User: How can a small helical protein grip a surface where basic and polar side chains surround only a little hydrophobic area? That is the problem at this site on regulatory protein GemA from Rhodobacterales.

Target: MSKRALQRKIHVACGQLGYDQETRHDIQLAVTKKASMSDMTETDLKAVISRLEADGWTGSSTKGKRHKPAPRADLRYVHVLWTLLGDAEKLKSPGRDGLNAFVRSRFENKWQSVPFDIDSLRDAGQINDVTRALKDWCMREGIQTEMQKTPAKRRLLK

Starting minibinder: SVREALRKIREEMQNYEGDGFLEKFKAVAKKHYDSLSEEEKEAFRNDPEHQVRNEFEDLYLSYLVREGLEPELDANEFYKAVMKAVEQ

In silico complex, binder last:
């Protein structure tokens, strides 16, 4: 499949998974270490597609059958941020078990209960707390997240 | 500023449904590029934070998906074609 077809396919897949532009860019960065899709080779683009398939995208590989992927794009974004930290070698325990341990350690004294698995969270406020903690961690380590438009969405001064 | 020019380009192109997307995009981009100061034009051309590339890429690929079209150019070829037009 040509580069132009793969680029289009990534946009289709992200739309079907419910990923916005910020999430798509951060996935691309986590998988390829490249800031722009125009800098990606066919191998890079295929790696992004493979990651989207791992996130539950069922494109042409499930012809004639449709599953709803797990629907919470906000939880999937938590996993993307965790991947960015792991790829930058900032984590003792990368992967899902490490993420679950981080969430428990960080929030056990702040929430009434902490689920065993992050994907059991249903409260948007709790998911936002996790996202914010991970974005703040990325910022402290100099890890750029795409679409963190400079300061307007952070408590930065006008 | 470069950011403001990109917002204006997005405003005009994000819902474009007509034929000739590349030629329309060139015209819109040229219009807003020409309104920039020379310092801002240099920043637009050099694009050190990939802000222009990512915006052009997103608008182009989103158009193709929205309209159900197959691409004739990849994102890099599209970007270069537009930049060639704005720099003349």
């Amino acid at each position: 499949m040509s580069k132009r077809a793969l680029q289009r396919k990534i946009h289709v897949a992200c739309g079907q998974l419910g990923y916005d532009q910020e999430t798509r860019h951060d996935i691309q960065l986590a998988v390829t270490k490249k800031a722009s899709m125009s800098d990606m080779t066919e191998t890079d683009l295929k790696a992004v597609i493979s990651r989207l398939e791992a996130d539950g995208w069922t494109g042409s590989s499930t012809k004639g059958k449709r599953h709803k992927p797990a629907p919470r794009a906000d939880l999937r974004y938590v996993h993307v941020l965790w991947t960015l930290l792991g790829d930058a070698e900032k984590l003792k325990s990368p992967g899902r078990d490490g993420l679950n341990a981080f969430v428990r350690s960080r929030f056990e004294n702040k929430w009434q209960s902490v689920p065993f698995d992050i994907d059991s969270l249903r409260d948007a406020g709790q998911i936002n707390d996790v996202t914010r903690a991970l974005k703040d961690w990325c910022m402290r380590e100099g890890i750029q997240t795409e679409m963190q438009k400079t300061p307007a969405k952070r408590r930065l001064l006008k | 500023s470069v950011r403001e020019a990109l917002r204006k380009i997005r405003e005009e192109m994000q819902n474009y449904e007509g034929d000739g997307f590349l030629e329309k995009f060139k015209a819109v981009a040229k219009k807003h590029y020409d309104s920039l100061s020379e310092e801002e034009k240099e920043a637009f051309r050099n694009d050190p934070e990939h802000q222009v590339r990512n915006e052009f890429e997103d608008l182009y690929l989103s158009y193709l998906v929205r309209e159900g079209l197959e691409p004739e150019l990849d994102a890099n070829e599209f970007y270069k074609a537009v930049m060639k037009a704005v720099e003349q």

Expert: Polar groups give up water when buried, so they need well-placed partners. All structures and binding effects here are computed, not observed. Each binder mutant is compared with the parent sequence, the best design so far.

User: What does A75R do?

Expert: It is predicted to weaken binding greatly. A75, in binder helix 5, hydrogen-bonds through its backbone to target Q7. The mutant has no reliable pose, but arginine may be too bulky for so close an approach.

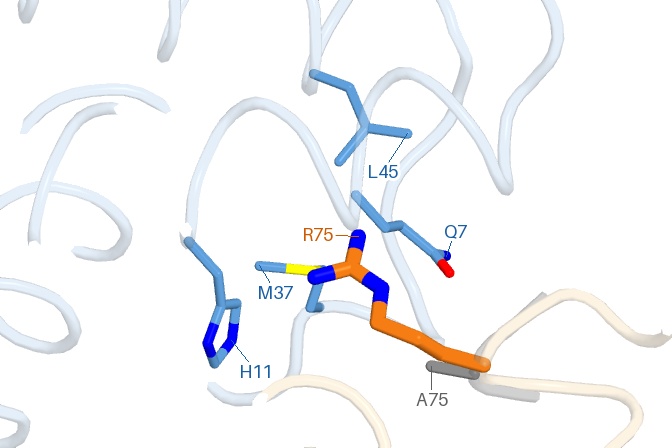
A75R overlaid on the parent pose near target Q7, H11 and M37, with the old side chain gray, the new orange and target residues blue. The close-ups each come from a single predicted structure, whose polar contacts are dashed; the text follows the consensus of the predictions, so the two can differ.

User: And L61W?

Expert: The calculation strongly disfavors it. L61, in binder helix 4, rests against target Q7, H11 and M37. No dependable complex emerges with tryptophan, whose double ring may not fit.

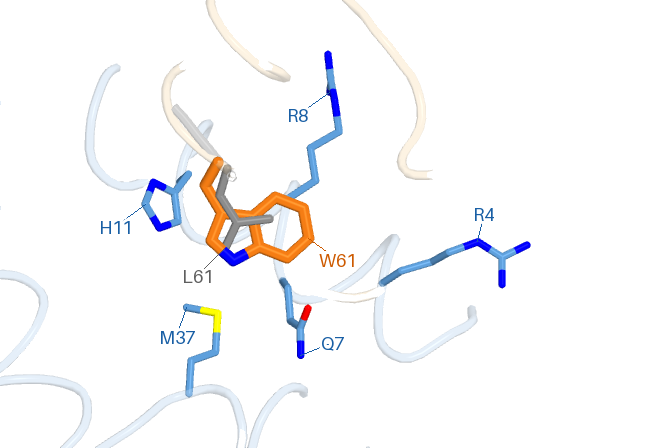
L61W overlaid on the parent pose near target Q7, H11 and M37.

User: What about L61K?

Expert: Predicted binding is sharply reduced, again without a trustworthy pose. Lysine would replace leucine's nonpolar packing with a positive charge near target R8, a plausible mismatch.

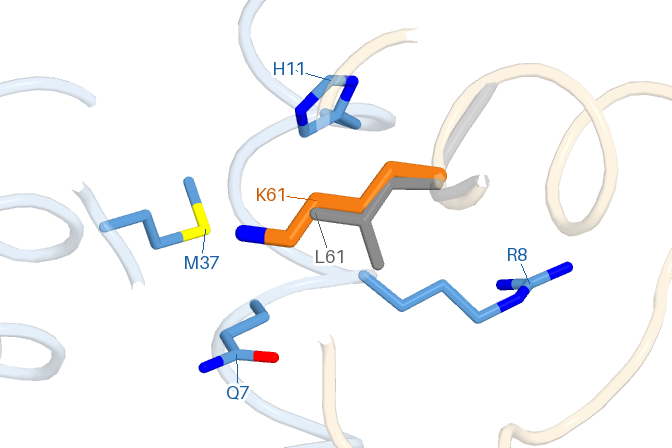
L61K overlaid on the parent pose near target Q7, R8 and H11.

User: How does L61M+L73A fare?

Expert: The pair is predicted to diminish binding. Flexible methionine may pack less snugly than leucine, while the binder's loop residue L73 only grazes target R4. The pose is uncertain, and neither mutation can be singled out.

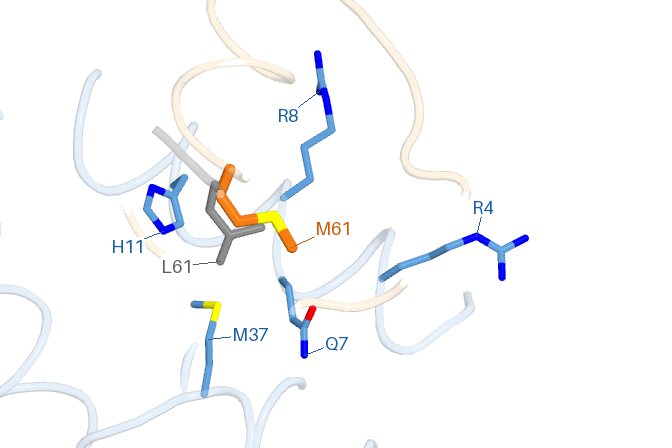
L61M near target Q7, H11 and M37.

User: And L61Y+G68K?

Expert: Predicted binding is improved, making this the parent sequence. Y61 lies against target Q7, R8 and H11, and hydrogen-bonds to Q7 and the R4 backbone. Binder P71 also gains contact with target R8, which loop position 68 merely brushes before and after. Tyrosine's ring and hydroxyl plausibly suit this polar patch, though its effect is not isolated.

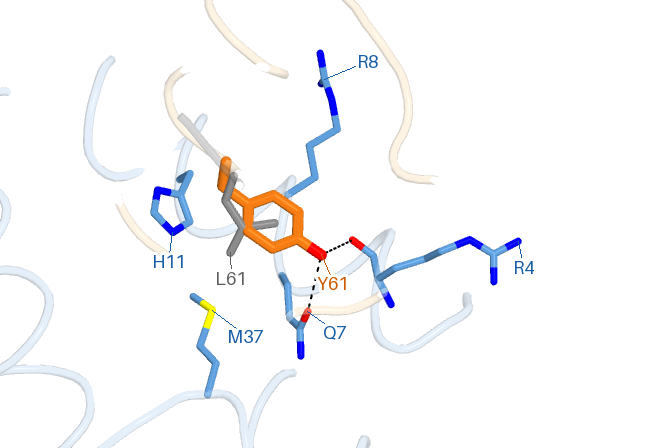
L61Y near target R4, Q7, R8 and H11.

User: What happens with P71D+N76Y?

Expert: It is predicted to be very harmful. In the binder, P71 sits against target R4 and R8, its backbone hydrogen-bonding to R4, while N76 touches target S38. Losing proline's rigidity or adding tyrosine's bulk could matter, but no reliable pose shows which.

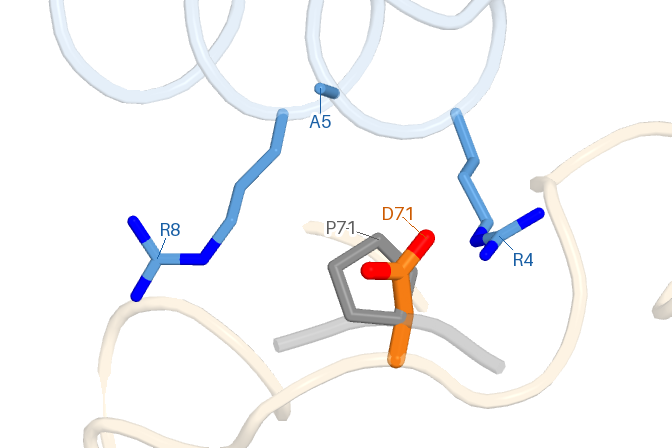
P71D overlaid on the parent pose near target R4, A5 and R8.

User: What about D58N+K68R?

Expert: Predicted binding is greatly reduced. Binder D58, in helix 4, touches target Q21 and forms a salt bridge with R24, which neutral asparagine cannot do. That loss seems likelier to matter than changing peripheral K68, although the pose is uncertain and the mutations are not separated.

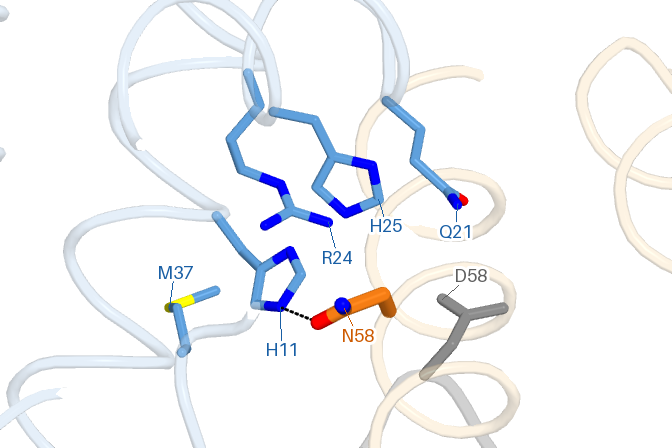
D58N near target Q21, R24 and H25.

User: And N54L?

Expert: The calculation favors it, and it joins the parent sequence. In binder helix 4, N54 touches target H25 and S36 and hydrogen-bonds to the A35 backbone. Leucine gives up that bond but nestles against all three, suggesting nonpolar packing is worth more here. Binder H50 switches its hydrogen bond from target S36 to D39, while binder E57 gains one to S36.

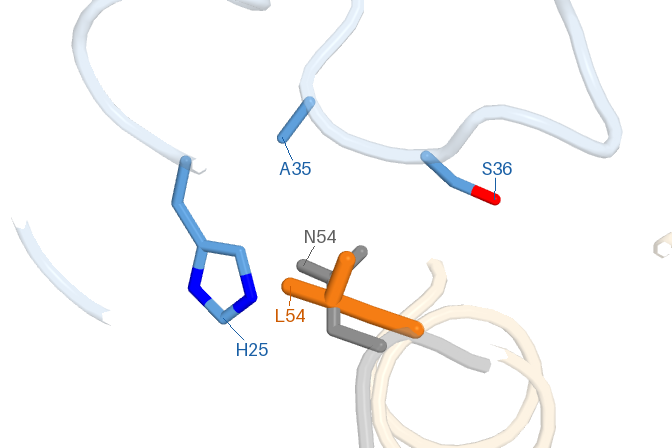
N54L near target H25, A35 and S36.

User: What does E57K do?

Expert: It is predicted to diminish binding severely. E57, also in helix 4, hydrogen-bonds to target S36 and S38, including the backbone at M37 and S38. Backbone NH groups need an acceptor, which lysine's side chain lacks. That may explain why no credible pose emerges.

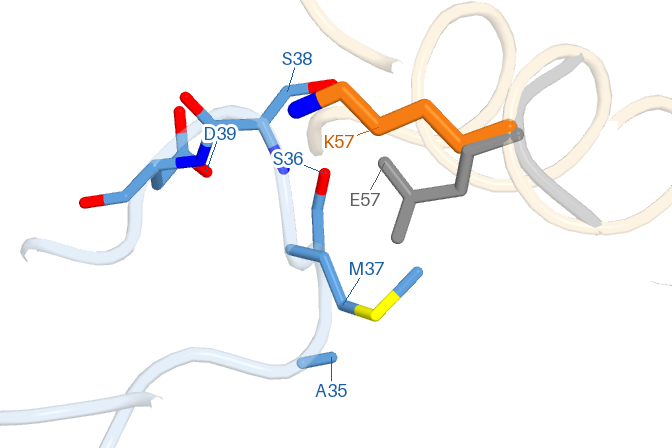
E57K overlaid on the parent pose near target S36, M37 and S38.

User: How about H50R?

Expert: This is predicted to boost binding and is carried forward. The binder's loop histidine hydrogen-bonds to target D39; arginine forms a salt bridge with it and lies against D39 and S36. Its reach and dependable positive charge probably suit that carboxylate.

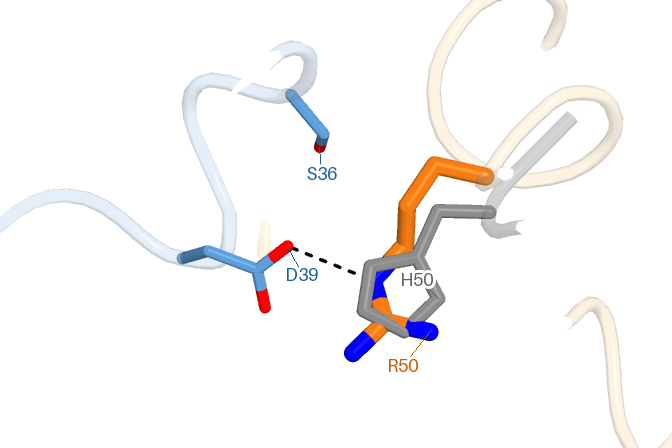
H50R near target S36 and D39.

User: And E49S?

Expert: Predicted binding is essentially unchanged, so the parent sequence stays. Neither residue at this binder loop position makes lasting target contact. Binder R50 loses its touch on target S36, and binder D58 its hydrogen bond to target Q21, at no evident cost.

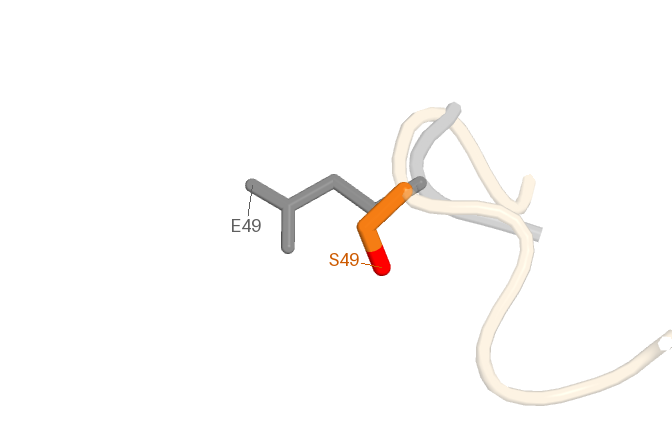
E49S, with no target residue close enough to draw.

User: What about R50N+L54D?

Expert: The calculation heavily disfavors it. Binder N50 hydrogen-bonds to target D39 but cannot keep the salt bridge. Binder D54 loses contact with target A35, hydrogen-bonds to S36 and pairs with K149, yet approaches the like-charged E146. Binder E57 also trades its bonds to target S36 and M37 for H11 and R24. The new polar contacts apparently fail to repay the losses.

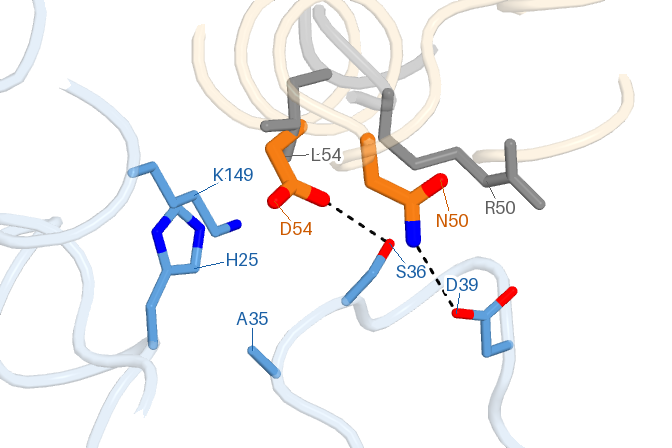
R50N+L54D near target H25, S36, D39 and K149.

User: And R53L+D58E?

Expert: It is predicted to weaken binding substantially. In binder helix 4, L53 settles against target S36 and S38, which arginine only skims. E58 keeps the salt bridge to target R24 but loses aspartate's hydrogen bonds to Q21 and H25, and binder R50 packs less well. Side-chain length at 58 may matter, though either mutation could contribute.

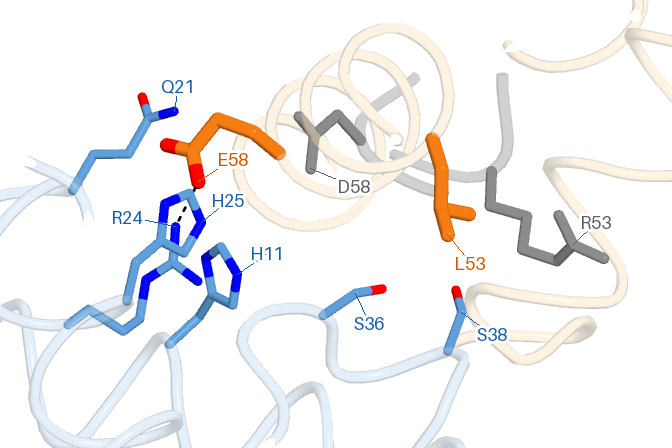
R53L+D58E near target Q21, R24, H25, S36 and S38.

User: How does P71K+D74N fare?

Expert: Predicted binding is drastically reduced, with no dependable pose. Binder P71 rests on target R4 and R8, and binder D74 on target K3 and R4. Adding positive charge and removing negative charge beside this basic patch could cause repulsion, and proline's rigidity is lost too.

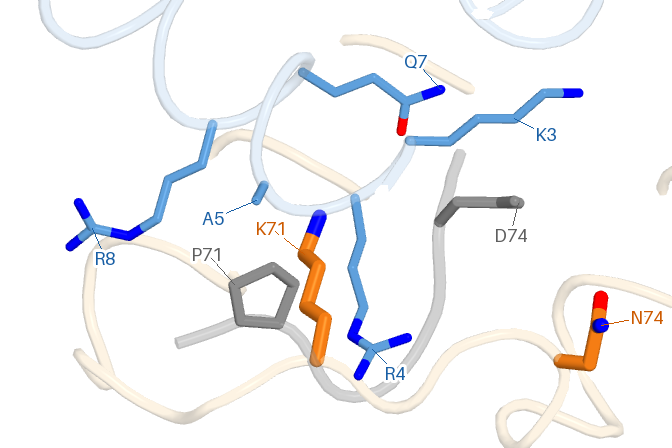
P71K+D74N overlaid on the parent pose near target K3, R4 and R8.

User: What about R50Y?

Expert: This is predicted to be highly harmful. Tyrosine contacts target A35, S36 and D39 and hydrogen-bonds to D39, but the salt bridge disappears, as does binder E57's bond to the target S38 backbone. Extra packing seemingly cannot replace those interactions.

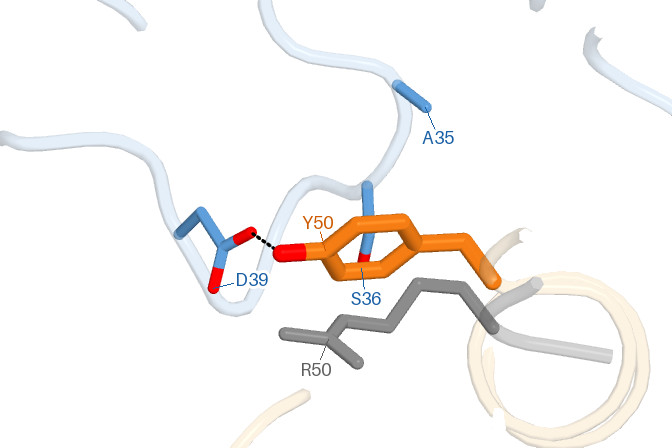
R50Y near target A35, S36 and D39.

User: And R53T+E70I?

Expert: The calculation disfavors it. Before and after, binder position 53 only skims target S36 and S38, and loop position 70 target R8. Binder R50 packs less well and D58 loses its bond to target Q21, but these contacts do not clearly explain the result.

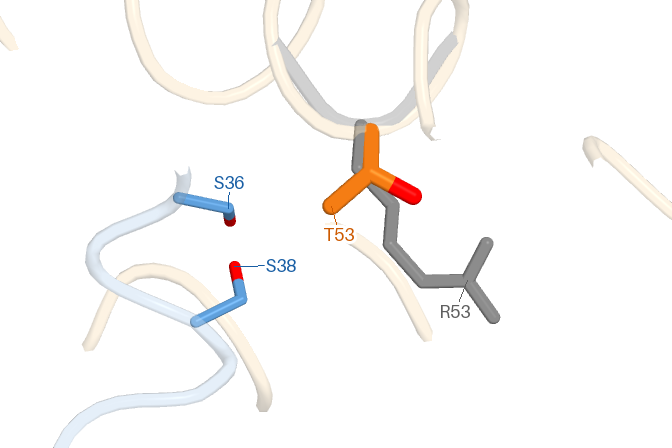
R53T near target S36 and S38, with the old binder overlaid on the new pose.

User: Which design comes out best?

Expert: The one carrying H50R+N54L+L61Y+G68K. Its predicted binding is greatly improved over the start, and its modelled interface is confident.

Final sequence: SVREALRKIREEMQNYEGDGFLEKFKAVAKKHYDSLSEEEKEAFRNDPERQVRLEFEDLYYSYLVREKLEPELDANEFYKAVMKAVEQ

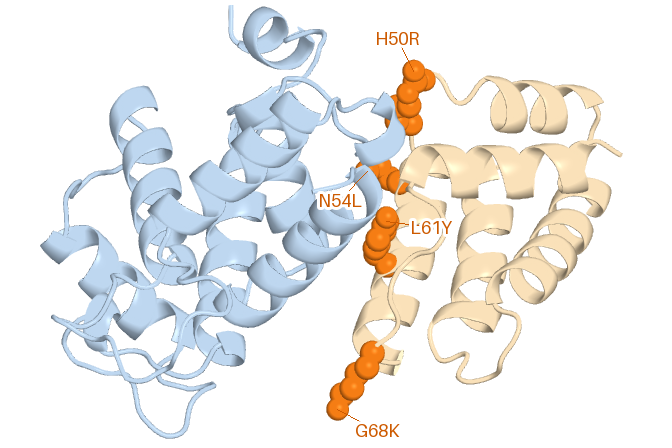
The final complex, with the target pale blue, the binder pale orange and side chains that differ from the start as orange spheres.

User: So what does this target want from a binder?

Expert: The predictions favor an interface centered on binder helix 4: nonpolar L54 against target H25, A35 and S36; acidic E57 at the target's S36–S38 stretch; short, acidic D58 beside target Q21, R24 and H25; and Y61, offering both a ring and a hydroxyl to the target helix bearing R4, Q7 and H11. On one flank, they favor a long, positive side chain at binder position 50 for target D39. On the other, they favor keeping P71, D74 and a small residue at 75 against the target's first helix.

They disfavor lysine at 57, tryptophan or lysine at 61, arginine at 75 and tyrosine at 50. On the weaker evidence of paired mutations, they also argue against aspartate at 54, neutralizing or lengthening D58, and replacing P71.